Client: My target is a Streptomyces YwqK family antitoxin, possibly one domain of it: MSSMRRVDADDPDVDIDMGNRMLYQDELFTGEVAEYQGEQIVCLDVYLDGVRNGLSQMWYPDGAQKLKGTVVNGSALGEFLEWHPNGVLKSRKFFDDDIYSLKEESVWDEQGNLVREWRREDG

The starting nanobody is: QVQLVETGGGLVQPGGSLRLSCTASGFKLYNQFMNWVRQAPGKGLEWLSGIHTLTDDKYYADSVKGRFTISRDNAKNTLYLQMNSLQPDDTAVYFCAKDKGAGPYGAGRIDKLHYWGQGTQVTVSS

Computed backbone of the complex, before any changes:
């Protein structure tokens, strides 16, 4: 009972309901939903009862990591990291505690130079 | 209920500009892969552009690259398409749409899009 089921988003048994909740065989899905380009996994998201909740990851088609962060009850929370195709960190975003609540962002170019930095001021 | 509603279409002269909006309800636009698609009179569906609403990665079909700009305002739950240098060949009904997953590697996969708006007419007429 400890392993999570992983399904392909293109699986015909995978659907979404009128509330944008993920279904598997017409029931709310708990597990991992993967998306592929060819045989290469390019997206993986954890769902709890049809809503994204857990690790959220993306990869480039060559297998290099592109994005990693955590979603809680449909919202990004905490740190999201993104990398350029060459493996250099591209961005760090920090989401503090609600939807659309980006608090911090740092962006680097492909050579690792900081090109933008922003932080929301506390109210 | 999930709903996508397009607005901003109309009649414009060649060379003109329009900005389309797509307001989503019943789900949060955040961390989705959202798309614009059009259908010209007597033609099939043509994928135009997509955006991942968290990474801000943007994708364009060759036919509109450089003229159209996709964007979003997550606080307003709204997707936009800025269309510049419009020509008669751009006359079409324009739709916003999304697929089941959130990943960008379905860009241009019209047959996988699950939610569609009812569309907005754009007419470019000399």
């Amino acid at each position: 009972m400890s392993s999570m089921r992983r399904v392909d988003a293109d699986d015909p048994d995978v659907d979404i309901d009128m509330g944008n909740r993920m279904l598997y065989q017409d029931e709310l899905f708990t597990g991992e939903v993967a998306e592929y380009q060819g045989e290469q996994i390019v997206c993986l998201d954890v769902y709890l009862d049809g809503v994204r909740n857990g690790l959220s990851q993306m990869w480039y088609p060559d297998g290099a990591q592109k994005l990693k962060g955590t979603v809680v009850n449909g919202s990004a929370l905490g740190e999201f990291l993104e990398w350029h195709p060459n493996g250099v960190l591209k961005s760090r975003k920090f989401f503090d505690d609600d939807i659309y609540s980006l608090k911090e962002e740092s962006v680097w170019d492909e050579q690792g130079n900081l090109v933008r930095e922003w932080r929301r001021e506390d109210g | 209920q999930v709903q996508l509603v397009e607005t901003g279409g109309g009649l414009v002269q060649p060379g003109g500009s329009l900005r389309l909006s797509c307001t989503a309800s019943g789900f949060k636009l955040y961390n989705q892969f959202m798309n614009w698609v059009r259908q010209a009179p007597g033609k099939g569906l043509e994928w135009l552009s997509g955006i991942h609403t968290l990474t801000d990665d943007k994708y364009y079909a060759d036919s509109v690259k450089g003229r159209f700009t996709i964007s979003r305002d997550n606080a307003k739950n709204t997707l936009y398409l800025q269309m510049n240098s419009l020509q008669p060949d751009d006359t079409a009904v324009y739709f916003c749409a999304k697929d089941k997953g959130a990943g960008p590697y379905g860009a241009g996969r019209i047959d996988k899009l699950h939610y569609w708006g009812q569309g907005t007419q754009v007419t470019v007429s000399s």

Where does it sit?

Consultant: Mostly on the target's strands. CDR1 lies by target Arg52 and Phe95, CDR2 by Met58 and Phe80, and CDR3 stretches from Ile16 past Glu35 to Pro61. Numbering is sequential along each chain. All structures and binding outcomes here are computed, not measured.

Client: Is the L54W+T55R candidate worse at binding than its parent, the starting design?

Consultant: Yes, it is predicted to be worse. Leu54 touches target Phe80 and Thr55 touches Glu82. Trp54 instead meets target Arg52, while Arg55 reaches Leu67, Phe80 and Lys93. The pose shifts, perhaps to fit the added bulk, separating binder Tyr30 from target Phe95 and binder His52 from target Met58.

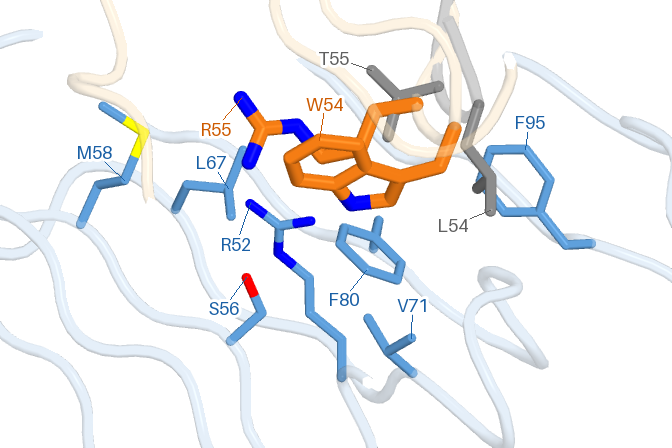
L54W+T55R near target Arg52 and Phe80, with the parent laid onto the new pose, old side chains gray, new ones orange and target residues blue. Dashes in these pictures mark polar contacts in a single prediction; some don't hold up in repeat predictions, and the text doesn't count them.

Client: Characterise the binding outcome of Y30F+P104Y.

Consultant: Essentially unchanged in the prediction, and only improvements replace the parent. Phe30 keeps target Phe95 and adds Ala76 and Arg52. Tyr104 trades proline's contacts with target Cys43 and Met58 for a backbone hydrogen bond to Glu35. Gains and losses may cancel.

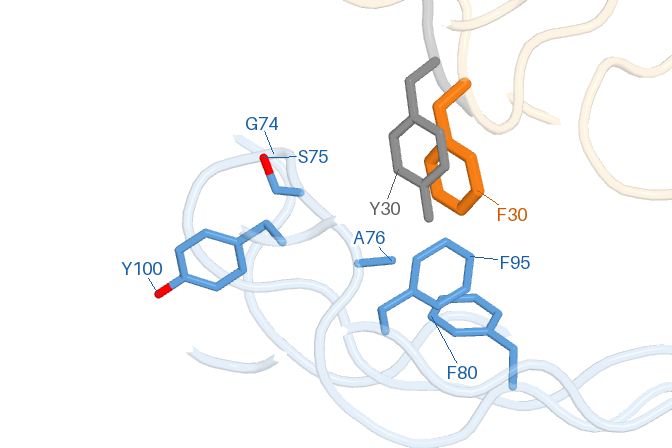
Y30F beside target Ala76 and Phe95.

Client: How does T55L+R109Y change binding?

Consultant: It erodes predicted binding severely. In the parent, Thr55 touches target Glu82 and Arg109 forms a salt bridge with target Asp10. Neither replacement complements an acid's charge, but the candidate cannot be placed reliably, so the cause stays uncertain.

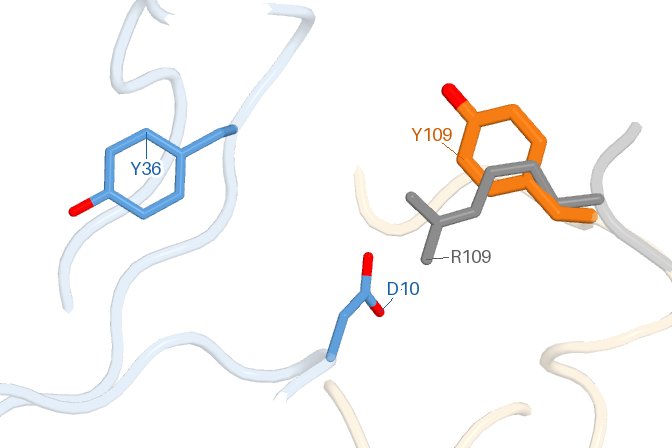
R109Y laid onto the parent's pose, near target Asp10 and Tyr36.

Client: What does N31E do to the interaction?

Consultant: Nothing notable; the modelled interaction holds. Glu31 keeps asparagine's backbone hydrogen bond to target Arg52, adding a salt bridge there and a hydrogen bond to Ser56. Repulsion from nearby target Asp45 may offset them.

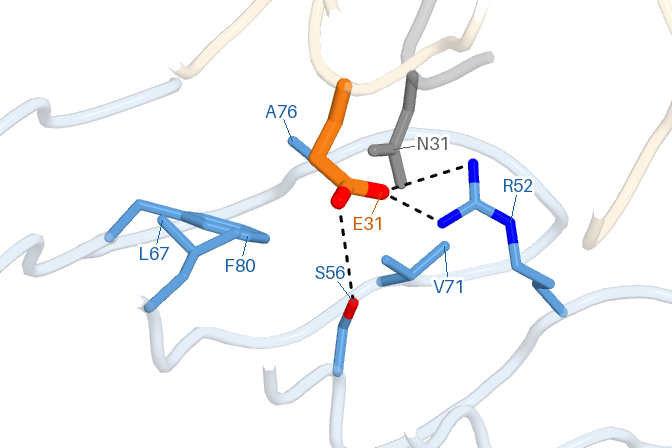
N31E with target Arg52, Ser56 and Phe80.

Client: Does N31W improve or worsen binding?

Consultant: Neither; it is computed as neutral. Tryptophan gives up that backbone bond and spreads over target Arg52, Ser56, Val71, Ala76 and Phe80. Broader contact earns no advantage here.

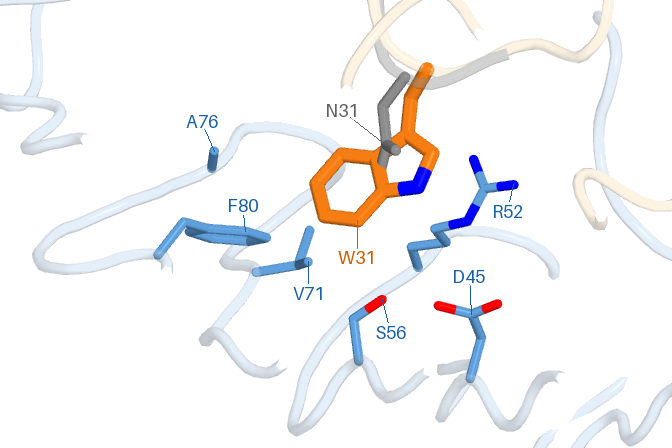
N31W among target Arg52, Val71 and Phe80.

Client: Does Y30L still hold onto the target as well as before?

Consultant: Yes, and far better by prediction, so it becomes the parent. Leu30 rests against target Phe95, as tyrosine does. A smaller, purely nonpolar side chain may fit that ring better, but the contacts don't explain so large a gain.

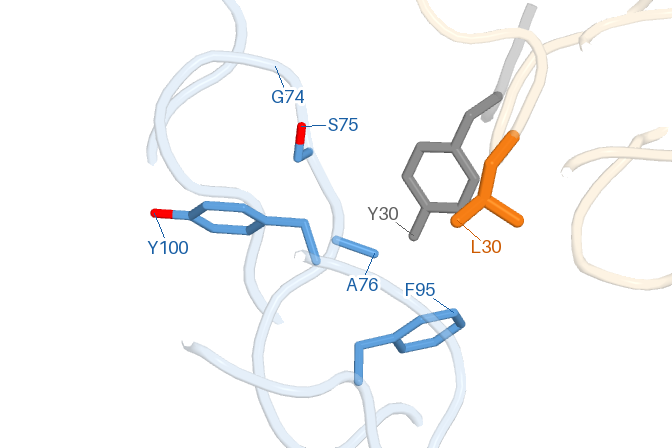
Y30L beside target Phe95 and Tyr100.

Client: Is K100G worse at binding than this parent?

Consultant: Yes, it is expected to be worse. Lys100 hydrogen-bonds to the backbone of target Ala9 and Val14 and lies along Asp15 and Ile16. Glycine only grazes the surface. Losing the long side chain, or making the loop more flexible, could account for it.

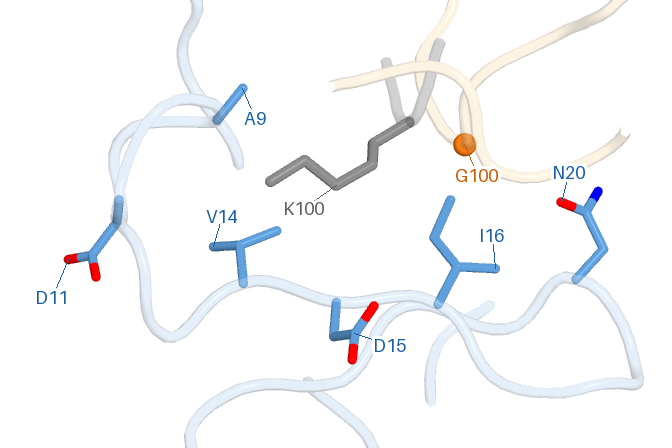
K100G near target Ala9, Val14 and Ile16.

Client: What is the binding outcome of G101F+G103S?

Consultant: Improved predicted binding, and both mutations carry forward. Gly101 hardly reaches the target, whereas Phe101 settles among its Ala9, Val14, Met22, Val33 and Tyr47. Ser103 hydrogen-bonds to target Glu35, as glycine does through its backbone. Covering that hydrophobic patch is a plausible benefit, though neither mutation is tested alone.

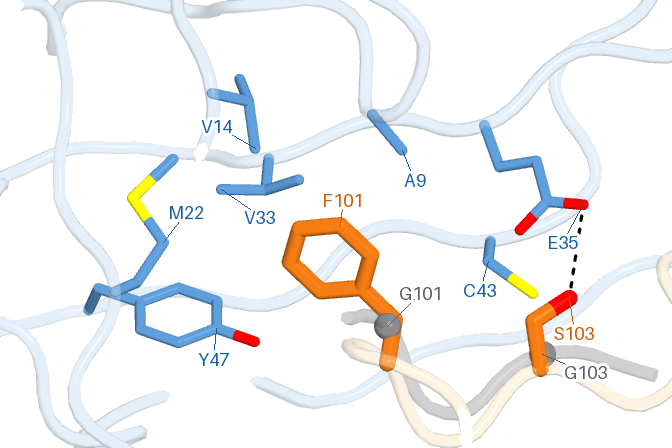
G101F+G103S with target Val14, Met22, Glu35 and Tyr47.

Client: Explain briefly how N31D+H52I changes binding.

Consultant: It sharply erodes modelled binding. Asp31 keeps the backbone bond to target Arg52 and adds a salt bridge. Ile52 loses histidine's contact with target Met58 and merely brushes Lys66. That loss is a suspect, but the pair cannot assign blame.

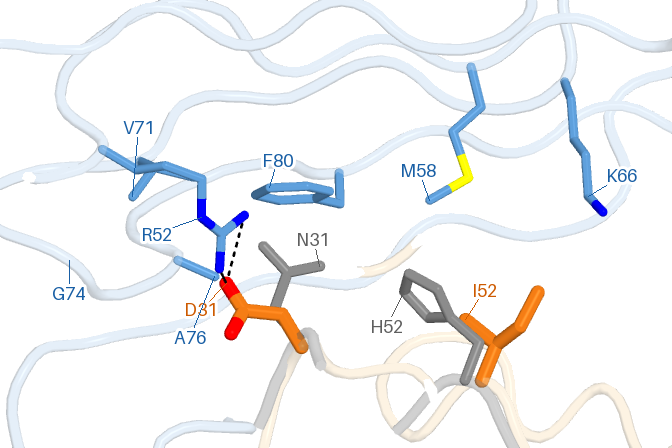
N31D+H52I near target Arg52, Met58 and Lys66.

Client: Say what H52N does to the interaction.

Consultant: It greatly loosens the predicted interaction. Asn52 finds no lasting partner, and binder Phe101 loses target Met22. This single mutation shows that position 52 matters. Histidine's ring probably offers target Met58 a flat surface that a small amide cannot.

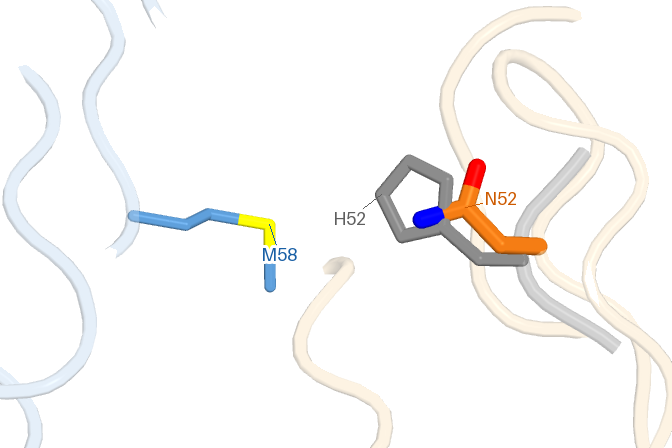
H52N beside target Met58.

Client: Can you tell me whether S103N+Y105H improves or worsens binding?

Consultant: It is predicted to worsen it greatly. Asn103 still hydrogen-bonds to target Glu35. His105 touches target Gln37 and Val42, but lacks tyrosine's contact with Cys43 and Pro61 and its hydrogen bond to the Trp59 backbone. The smaller ring may fall short, although Asn103 could contribute.

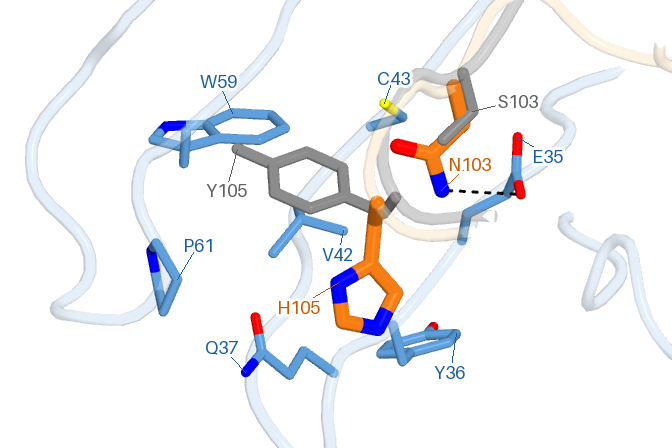
S103N+Y105H with target Glu35, Val42, Trp59 and Pro61.

Client: Does Y59R+Y115V hold on as well as the parent?

Consultant: Yes, about as well in the model. Tyr59 only skims target Lys66, so arginine has little to lose. Val115 gives up tyrosine's contact with target Ile16 and its bonds to the Asp17 and Asn20 backbone. New salt bridges, from binder Arg109 and Lys112 to target Asp10 and Glu35 respectively, may compensate.

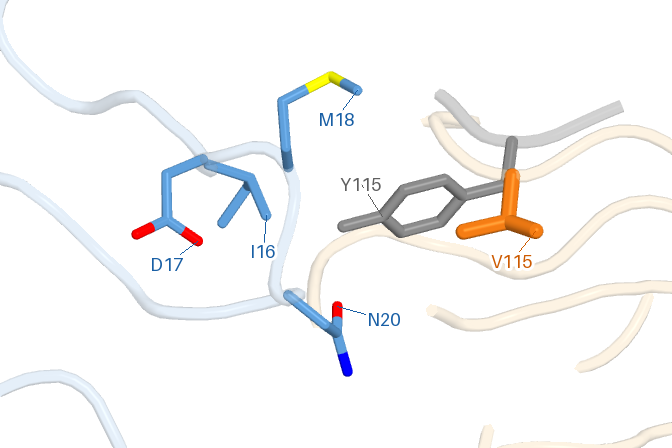
Y115V near target Ile16, Asp17 and Asn20.

Client: Is A102G+S103A a worse binder than the parent?

Consultant: Yes, it is computed to be worse. Binder residue 102 scarcely meets target Arg52 either way. Ala103 touches target Glu35 and Cys43 but loses serine's hydrogen bond. That loss with little side chain to make up for it, or extra flexibility from Gly102, may be responsible.

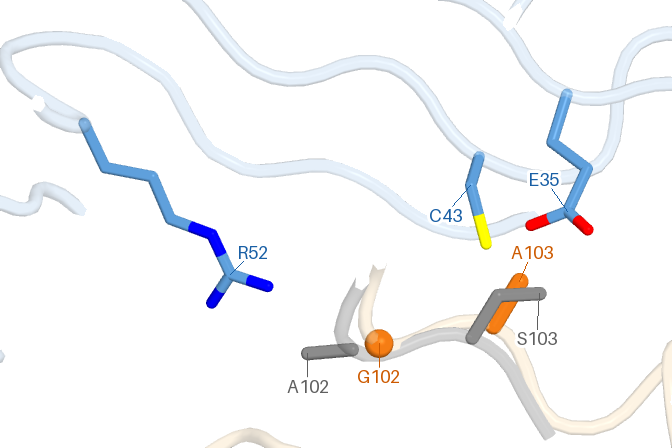
A102G+S103A with target Glu35, Cys43 and Arg52.

Client: Characterise the outcome of S103M.

Consultant: Predicted binding is about unchanged, so Ser103 stays. Methionine also lacks serine's hydrogen bond, but extends across target Val33, Glu35, Cys43 and Asp45, while the backbone of binder Tyr105 bonds to target Glu35. Together these apparently stand in for the hydroxyl.

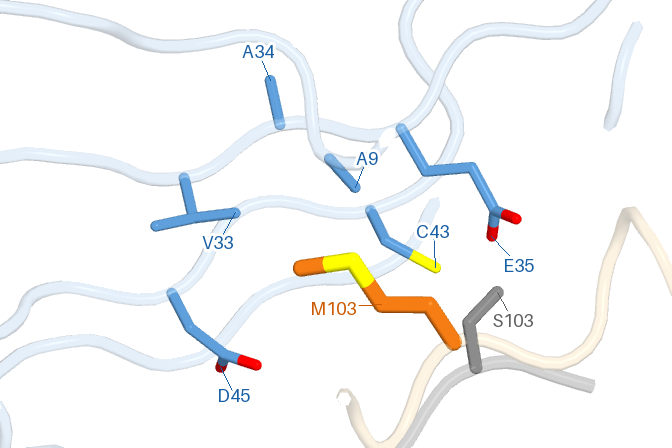
S103M among target Val33, Glu35, Cys43 and Asp45.

Client: How does H52N+Y105F change binding?

Consultant: It erodes expected binding heavily. Asn52 retains only a glancing contact with target Met58. Phe105 keeps target Val42 and Pro61 but loses Cys43 and, having no hydroxyl, the Trp59 bond. Since H52N alone is already very costly, the effect of Y105F remains unknown.

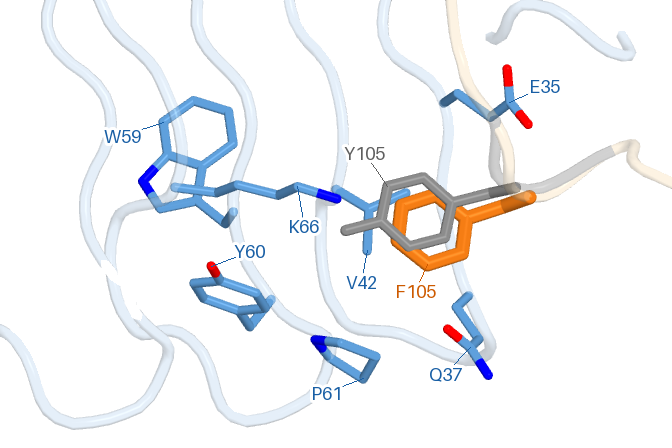
Y105F near target Val42, Trp59 and Pro61.

Client: What does D99N+L113I do to the interaction?

Consultant: It tightens the modelled interaction, and this candidate becomes the parent. Neither position consistently touches the target, before or after. Elsewhere, binder Phe101 gains contact with target Ile16 and binder His114 bonds to that residue's backbone, while binder Lys100 loses its bond to target Val14. The effect looks indirect, perhaps through loop shape or less negative charge facing an acidic surface.

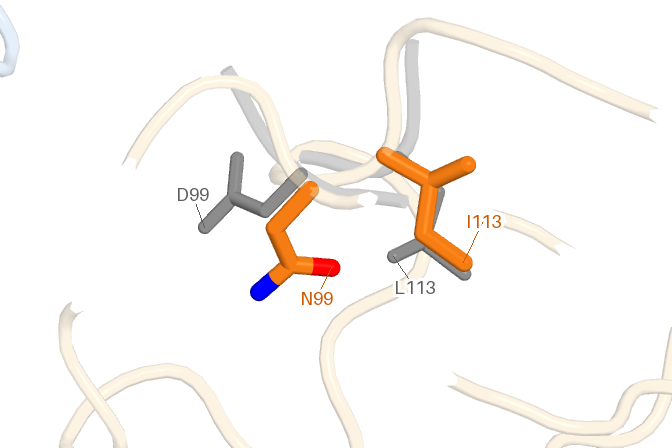
D99N+L113I, with no target residue close enough to be drawn.

Client: Which candidate ranks highest overall?

Consultant: The one carrying Y30L+D99N+G101F+G103S+L113I, predicted to bind far better than the start, with a confidently modelled interface: QVQLVETGGGLVQPGGSLRLSCTASGFKLLNQFMNWVRQAPGKGLEWLSGIHTLTDDKYYADSVKGRFTISRDNAKNTLYLQMNSLQPDDTAVYFCAKNKFASPYGAGRIDKIHYWGQGTQVTVSS

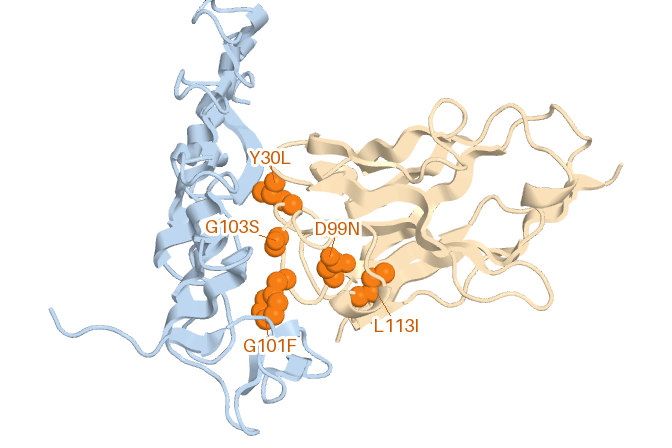
The final complex, target pale blue and binder pale orange, with side chains that differ from the start as orange spheres.

Client: What does this target want from a binder?

Consultant: The predictions favor leucine at binder position 30 against target Phe95, histidine at 52 against target Met58, and lysine over glycine at 100 along target Ile16. Single mutations support each.

From paired mutations, and so less certainly, they favor phenylalanine at 101 in the target's hydrophobic patch around Met22, tyrosine at 105 reaching target Pro61 and the Trp59 backbone, and Asn99 with Ile113 in CDR3. Binder position 103 accepts either a hydrogen-bonding serine or a long methionine by target Glu35, and position 31 tolerates glutamate or tryptophan without benefit.

They argue against replacing binder His52, stripping Lys100 to glycine, and the pairs L54W+T55R, T55L+R109Y, S103N+Y105H and A102G+S103A. Extra contacts or salt bridges alone are no promise of better predicted binding.